A nanobody against a lipocalin-like protein from Empedobacter

The starting design is a nanobody that lays its CDR3 loop along a strand of the target, a lipocalin-like domain-containing protein from Empedobacter. All structures and binding effects here are inferred by computation rather than observed.

Target: MVLGSFVVTNAQTESETLNWLQENKPTLDHVNCQAYNLYGDYFEITDDYVKLYNDEKQYCKIYWKDVTKVTTEDNFFYLISNKKVDDKNVQLKMLITNTPARESFVNALRHMVDLKTTIAKSKLF

Starting nanobody: QVQLVESGGGLVQPGGSLRLSCAASGIIYRIESVGWYRQAPGKQRELVARSTDDGSTNYADSVKGRFTISRDNDKSTVYLQMNSLKPEDTAVYYCNIQYVVADGDILLSSWGQGTQVTVSS

Modelled complex:
């Protein structure tokens, strides 16, 4: 069963995008934080950040305002932060094997980043 | 990743003292907490001492008054001073550090490989 698609329009609000991402988290087959090979048991998506964490009190947070790009490679896609550790960008590597679900999830991530970037720019003026 | 190396273990007579060291290598931006644990043969690993960044300390009841946890931030090293040692203190001692990187956005936990402490006459 294919989970709901995400249609990117200028009318999509931050709340609608966040709700869609939270409802569609189960389509993720895998998530890890690449700077440290942190494999988390839990994936949290909020209006400020995404957070991967485990029962060993380890976590990897990426704030939306710090995201520089969302890229894809085969069935994987990456949420890439401007933060660096050991000269490597912090990023989440995510896997969705179902192509329509992956494309929708990537679109929603990109829209969330765009919304957070647009809000930050408007506060500067 | 941060690597931890414990040292200072060994064989000591009852009533003696040892000072364990745990040296962190790698880039550490901030340590959230440090701790010493021990595991005797056939037993589960137990907390011995833990110190958090706010200055709080917690000791197992069996070591209170005898053991002192401390650290040297300049050397990225954690210590456990063990006085009045008893045969019951015989165990492999492990250090644990919880530390942040990337301006606090990443919290990691690292364990040392352990150092043997043996208390016998």
């Amino acid at each position: 069963m294919v989970l709901g698609s995400f249609v990117v329009t200028n009318a999509q609000t931050e709340s609608e995008t966040l709700n869609w991402l939270q409802e569609n988290k189960p389509t993720l087959d895998h998530v890890n934080c690449q700077a440290y090979n942190l494999y988390g048991d839990y994936f949290e998506i909020t209006d400020d950040y995404v957070k991967l964490y485990n029962d060993e009190k380890q976590y990897c947070k990426i704030y939306w305002k710090d995201v520089t790009k969302v890229t894809t490679e085969d069935n994987f896609f990456y949420l890439i932060s401007n933060k660096k550790v050991d000269d490597k960008n912090v990023q989440l590597k995510m896997l969705i094997t179902n192509t329509p679900a992956r494309e929708s999830f990537v679109n929603a991530l990109r829209h969330m980043v765009d919304l957070k970037t647009t809000i930050a720019k408007s506060k500067l003026f | 990743q941060v690597q931890l190396v414990e040292s200072g273990g060994g064989l000591v007579q009852p009533g003696g003292s040892l000072r364990l060291s745990c040296a962190a290598s790698g880039i550490i931006y901030r340590i959230e907490s440090v701790g010493w644990y021990r595991q005797a043969p056939g037993k589960q690993r137990e907390l011995v001492a833990r110190s958090t960044d706010d200055g709080s300390t917690n000791y197992a009841d069996s070591v209170k008054g005898r053991f002192t946890i401390s650290r040297d931030n300049d050397k990225s090293t954690v210590y456990l001073q063990m006085n009045s040692l008893k045969p019951e203190d015989t165990a492999v001692y492990y250090c644990n550090i919880q530390y942040v990187v990337a301006d606090g956005d990443i919290l990691l936990s690292s364990w040392g490989q352990g150092t043997q402490v043996t208390v016998s006459s």

Numbering is sequential along each chain, not by an antibody scheme. The binder's D105 and L107 pair backbones with the target's K61 and Y59, while V101, I106 and L108 gather around the target's Y36. Below, mutated residues are the binder's and their partners are the target's. Each variant is built on, and compared with, the incumbent, the leading design at that point.

Q: L107 rests on Y59 and pairs with its backbone. What is the predicted impact of L107K on binding strength?

A: Predicted strength increases, and this variant becomes the incumbent. Lysine keeps both interactions and also reaches K57. Its long hydrocarbon stem probably covers more of the strand while its charge stays in water.

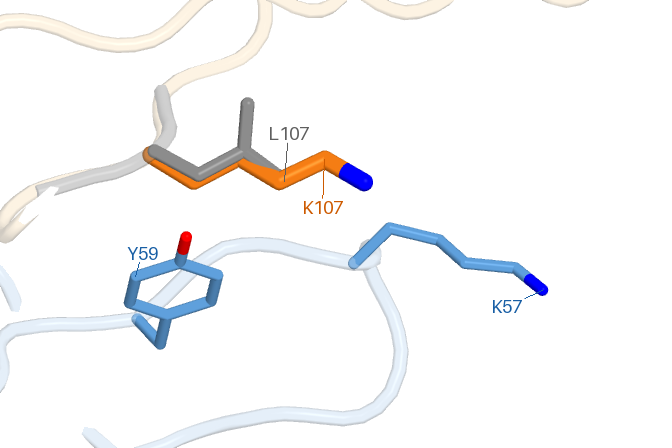
L107K beside target K57 and Y59, with the old side chain gray, the new one orange and target residues blue. Each close-up shows one of several predicted models, with close polar atoms joined by dashes; the text follows the consensus of the predictions, so the two can differ.

Q: D105 salt-bridges K83, touches Y63 and lies near the like-charged D66; K107 contacts K57 and Y59. Would D105Y with K107M be expected to raise or lower binding?

A: Lower it, most likely. Methionine keeps lysine's contacts. Tyrosine spreads across K61, I62, Y63, D66 and K83 and hydrogen-bonds to D66, but the salt bridge goes. That loss may outweigh the added contact, though either mutation could be responsible.

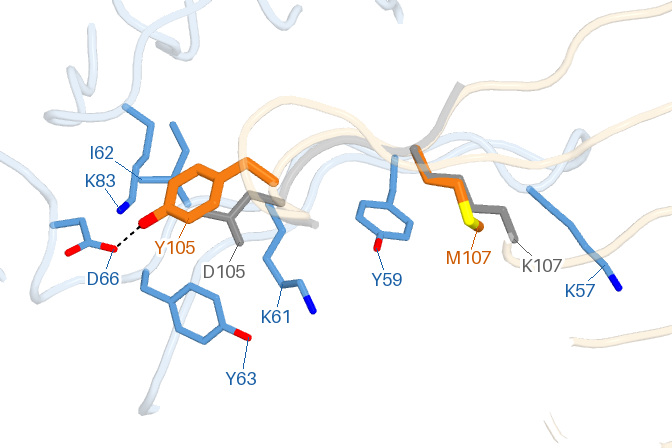
D105Y and K107M with target K57, Y59, K61, D66 and K83.

Q: I106 nestles against Y36, C60 and V90, and K107 against K57 and Y59. After I106G and K107W, does the modelled binder hold the target more or less avidly?

A: Far less avidly, it seems, and it cannot be placed reliably. Glycine may empty a hydrophobic niche and loosen the strand, but the bulky tryptophan could also contribute.

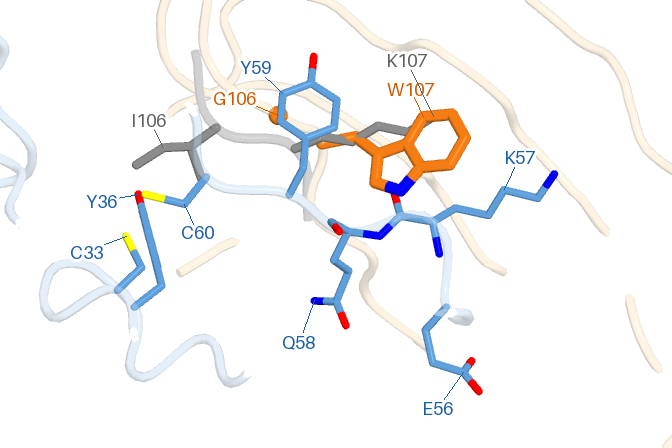
I106G and K107W overlaid on the incumbent's pose, near target Y36, K57, Y59 and C60.

Q: V100 grazes Y59, and S109 leans on Q58. Does V100Y with S109N raise, lower or preserve predicted binding?

A: It raises predicted binding, and both mutations are kept. Y100 settles against Y59, while N109 retains Q58 and hydrogen-bonds to the backbone of E56. Either the ring contact or the amide's extra reach could explain the gain.

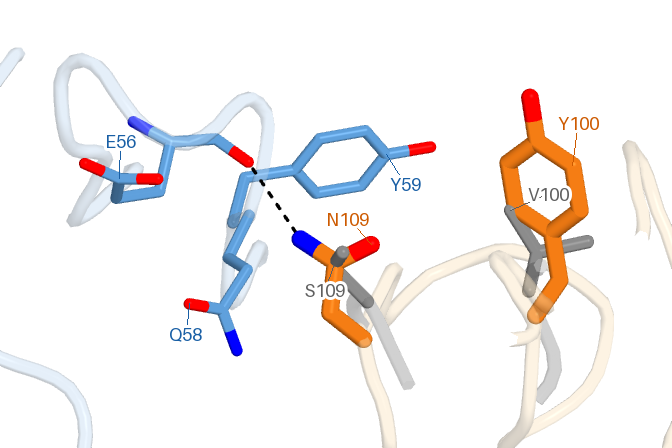
V100Y and S109N with target E56, Q58 and Y59.

Q: D105 bridges to K83, and N109 contacts E56 and Q58. How do D105E and N109Y affect computed binding strength?

A: Computed strength falls sharply, with no dependable binding geometry. Glutamate keeps the charge but may be too long, or tyrosine may not fit where the amide did.

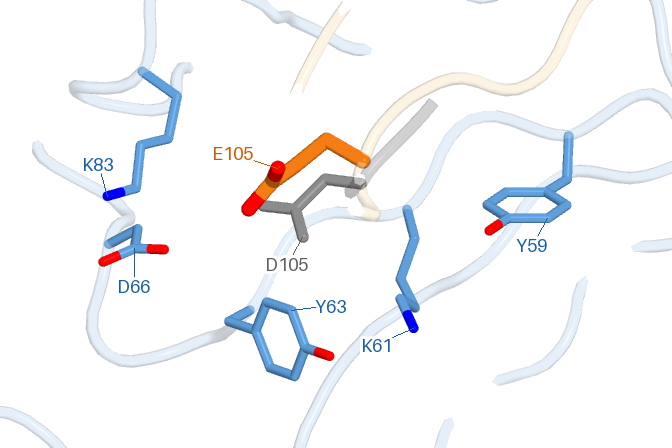
D105E among target Y59, K61, Y63, D66 and K83.

Q: Y100 lies against Y59. Should Y100F be expected to raise or lower binding?

A: Neither; binding likely stays about the same, and the incumbent stands. Phenylalanine makes the same contact, suggesting that the hydroxyl adds little.

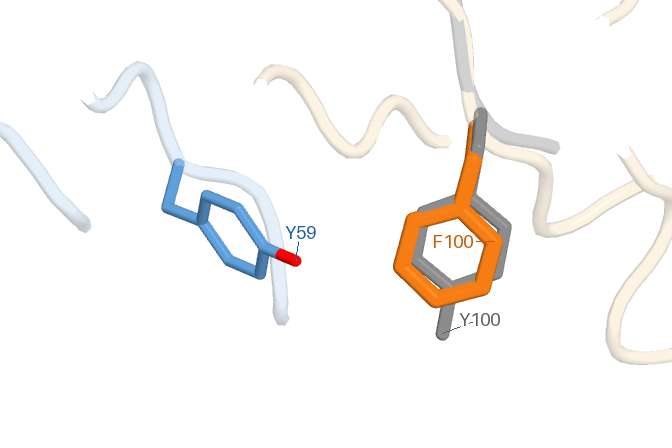
Y100F beside target Y59.

Q: Q98 has no consistent partner, and G104 hydrogen-bonds to Y59 through its backbone. With Q98W and G104Y, is modelled binding more or less avid?

A: More avid, it seems, and both carry forward. W98 lies across K57 and Q58, and Y104 keeps the backbone bond. N109 gains a backbone hydrogen bond to Q58, while Y100 eases away from Y59. The broad indole plausibly helps by covering the target's side-chain stems, but neither mutation is tested alone.

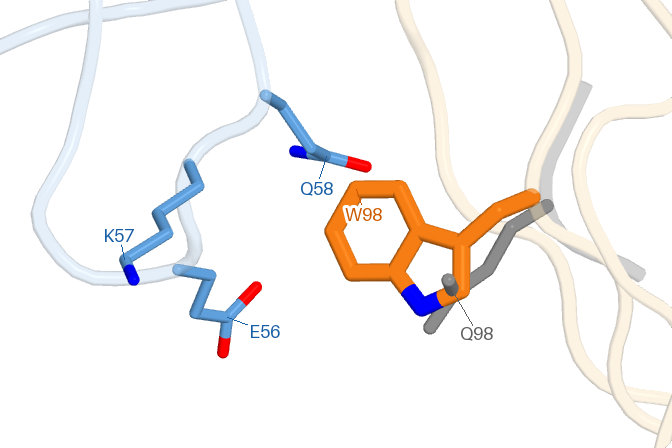
Q98W with target E56, K57 and Q58.

Q: The binder's N58, in CDR2, and Y99 make no steady contact. Does N58D with Y99F raise, lower or preserve predicted binding?

A: It roughly preserves predicted binding, and neither is adopted. The replacements also find no partner, which probably explains the indifference.

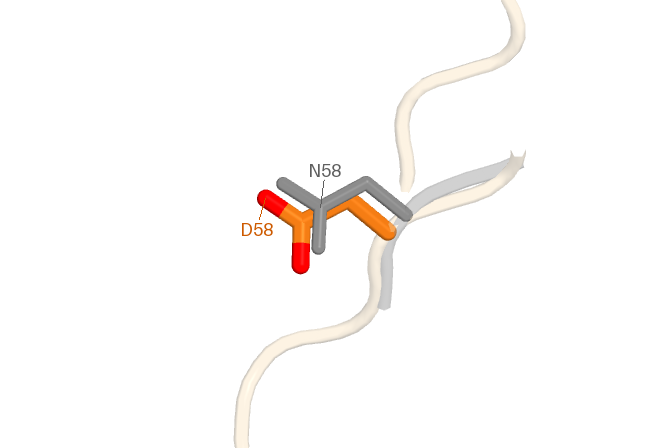
N58D, with no target residue close enough to draw.

Q: I31, in CDR1, does not engage the target. What is the predicted effect of I31L?

A: Predicted strength is essentially unaffected, so I31 stays. Leucine is similarly hydrophobic and likewise out of contact.

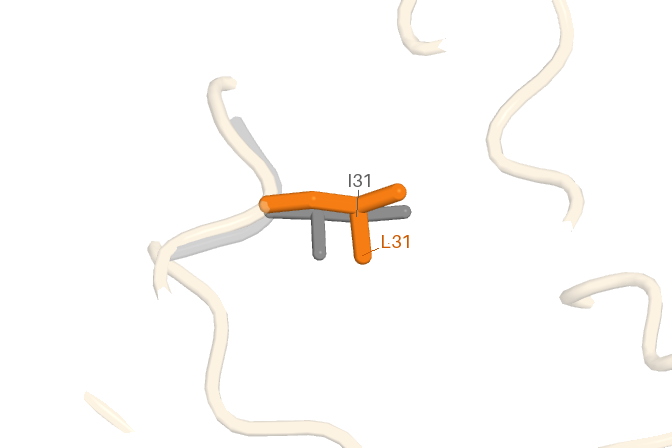
I31L, with no target residue in range.

Q: I106 sits among Y36, C60 and V90, and K107 on Y59. Would I106S with K107M be expected to raise or lower binding?

A: Lower it greatly, most likely; no trustworthy pose emerges. K107M accompanied an intact pose earlier, so suspicion falls on the small, polar serine in a hydrophobic niche.

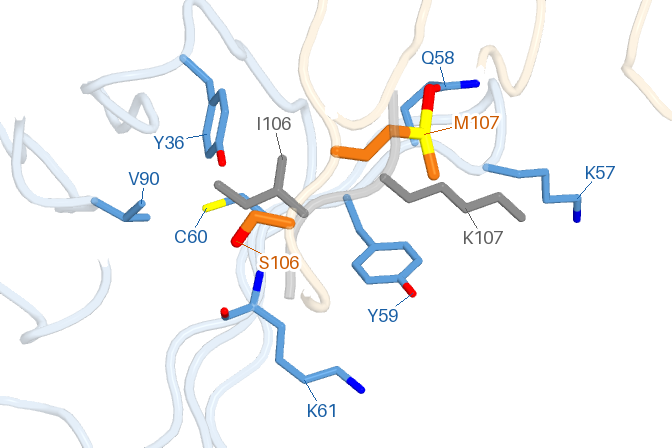
I106S and K107M with target Y36, Y59, C60 and V90.

Q: E32 in CDR1 and D53 in CDR2 lack stable partners. After E32D and D53S, is modelled binding more or less avid?

A: Apparently neither, and the incumbent remains. Both positions stay off the interface, where shortening one acid and removing another seems to matter little.

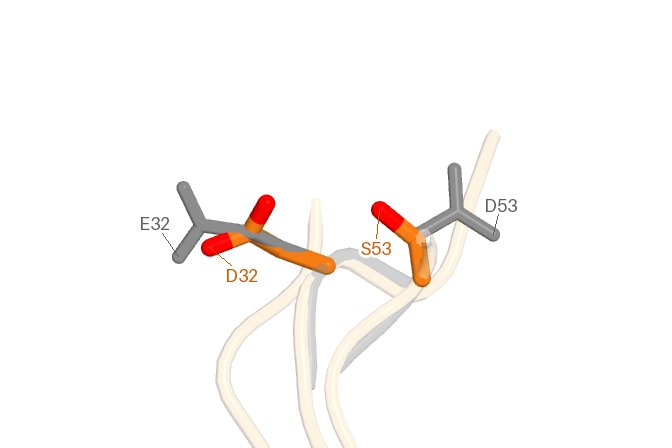
E32D and D53S, with no target residue near enough to show.

Q: Y100 now only brushes Y59, and L108 presses against Y36. Does Y100M with L108S raise, lower or preserve predicted binding?

A: It lowers predicted binding substantially. M100 still skims Y59, while S108 touches Y36 and hydrogen-bonds to it and Q58. The binder's Q1 and Y99 also bond to Y36, and W98 reaches E56, but Y104 loses its bond to Y59 and D105 leaves Y63. The new polar bonds may be poor compensation for leucine's hydrophobic cover and a shifted loop.

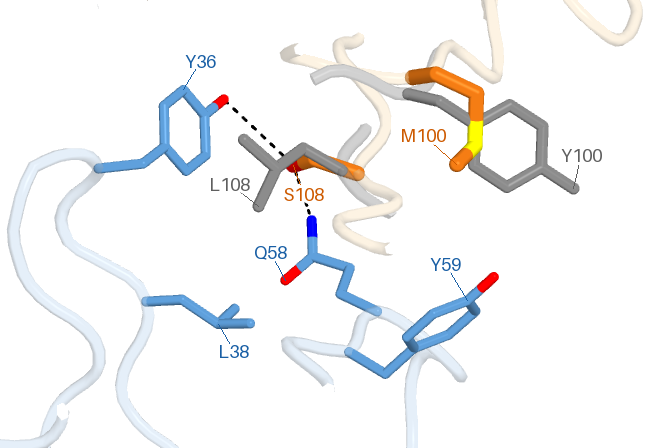
L108S and Y100M with target Y36, L38, Q58 and Y59.

Q: I106 and L108 both contact Y36, with I106 also meeting C60 and V90. How do I106T and L108F affect computed binding strength?

A: Computed strength drops steeply, and the binder's placement becomes uncertain. Threonine is branched like isoleucine but smaller and more polar, and phenylalanine may crowd Y36. Either could disrupt the fit.

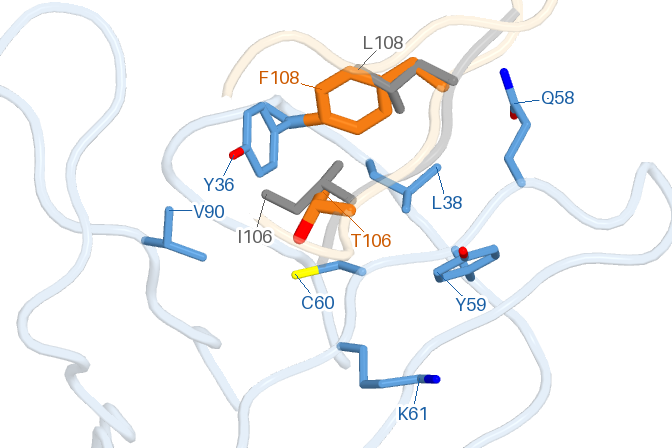
I106T and L108F with target Y36, L38, C60 and V90.

Q: E32 has no lasting target contact. Would E32D alone be expected to raise or lower binding?

A: Neither, most likely, and it is not kept. Aspartate also makes no contact, consistent with the earlier paired variant.

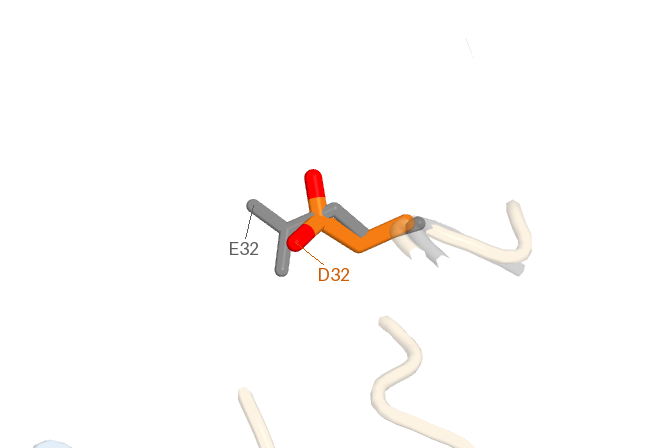
E32D, with no target residue within drawing range.

Q: Y100 skims Y59, and D105 touches Y63 and salt-bridges K83. After Y100F and D105I, is modelled binding more or less avid?

A: Less avid, it seems. F100 behaves like tyrosine. I105 keeps the backbone pairing with K61 and contacts Y63, K83 and V90, but the salt bridge and Y104's bond to Y59 disappear. Since Y100F alone was neutral in an earlier incumbent, D105I is the likelier cause.

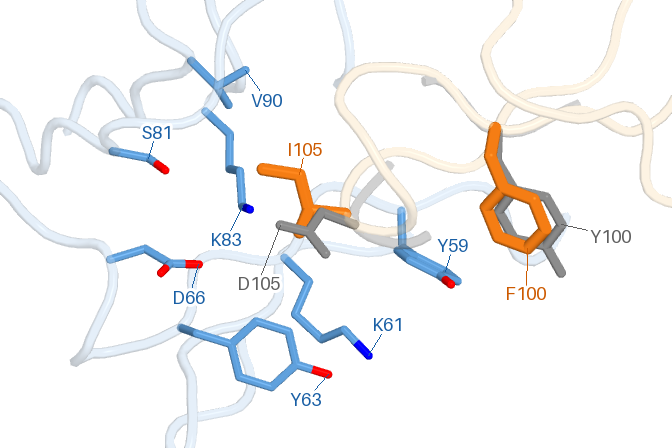
D105I and Y100F with target Y59, K61, Y63, K83 and V90.

Q: A102 lightly touches K83, V85 and V90, and L108 rests on Y36. Does A102Y with L108M raise, lower or preserve predicted binding?

A: It lowers predicted binding by a wide margin. Y102 meets K83 and hydrogen-bonds to the K84 backbone, M108 extends to L38 and Q58, and W98 reaches E56. However, V101 loses V85 and N109 loses Q58. The new side chains may displace their neighbours.

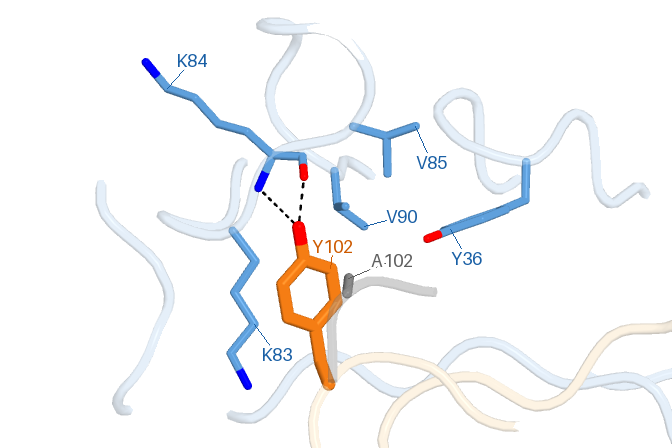
A102Y with target Y36, K83, K84, V85 and V90.

Q: Y104 and N109 hydrogen-bond through their backbones to Y59 and Q58 respectively, and N109 also leans on Q58. What is the predicted impact of Y104L with N109G?

A: Predicted strength decreases greatly. Both backbone bonds survive, but the close fit against Q58 is lost. Glycine may also loosen the strand; the contacts alone do not explain so large a drop.

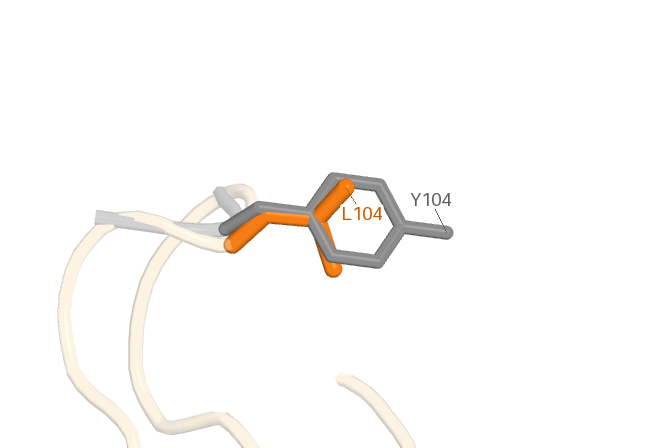
Y104L, with no target residue close enough to appear.

The best design overall carries Q98W, V100Y, G104Y, L107K and S109N. It has a confidently modelled interface and is predicted to bind far better than the start.

Final nanobody: QVQLVESGGGLVQPGGSLRLSCAASGIIYRIESVGWYRQAPGKQRELVARSTDDGSTNYADSVKGRFTISRDNDKSTVYLQMNSLKPEDTAVYYCNIWYYVADYDIKLNSWGQGTQVTVSS

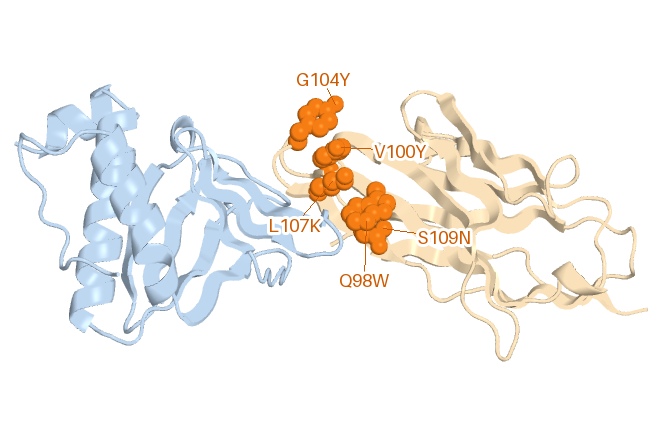
The final complex, with the target pale blue, the binder pale orange and side chains that differ from the start as orange spheres.

The predictions favor a CDR3 that pairs its backbone with the target's Y59 and K61 and holds mid-sized aliphatic side chains against Y36: valine at binder position 101, isoleucine at 106 and leucine at 108. Aspartate is favored at 105, joining the binder's D103 in engaging the target's K83, despite the nearby target D66. Along the target's E56 to Y59, they favor lysine at 107 and, as members of successful pairs, tryptophan at 98 and asparagine at 109. The accompanying tyrosines at 100 and 104 have less clear roles.

Every variant that alters 105, 106 or 108, or replaces N109, is predicted to bind worse, although each carries a second mutation. The predictions therefore argue against small or polar residues in the hydrophobic cluster, and against added bulk or hydrogen bonds that cost existing contacts. The CDR1 and CDR2 mutations tried offer no predicted gain.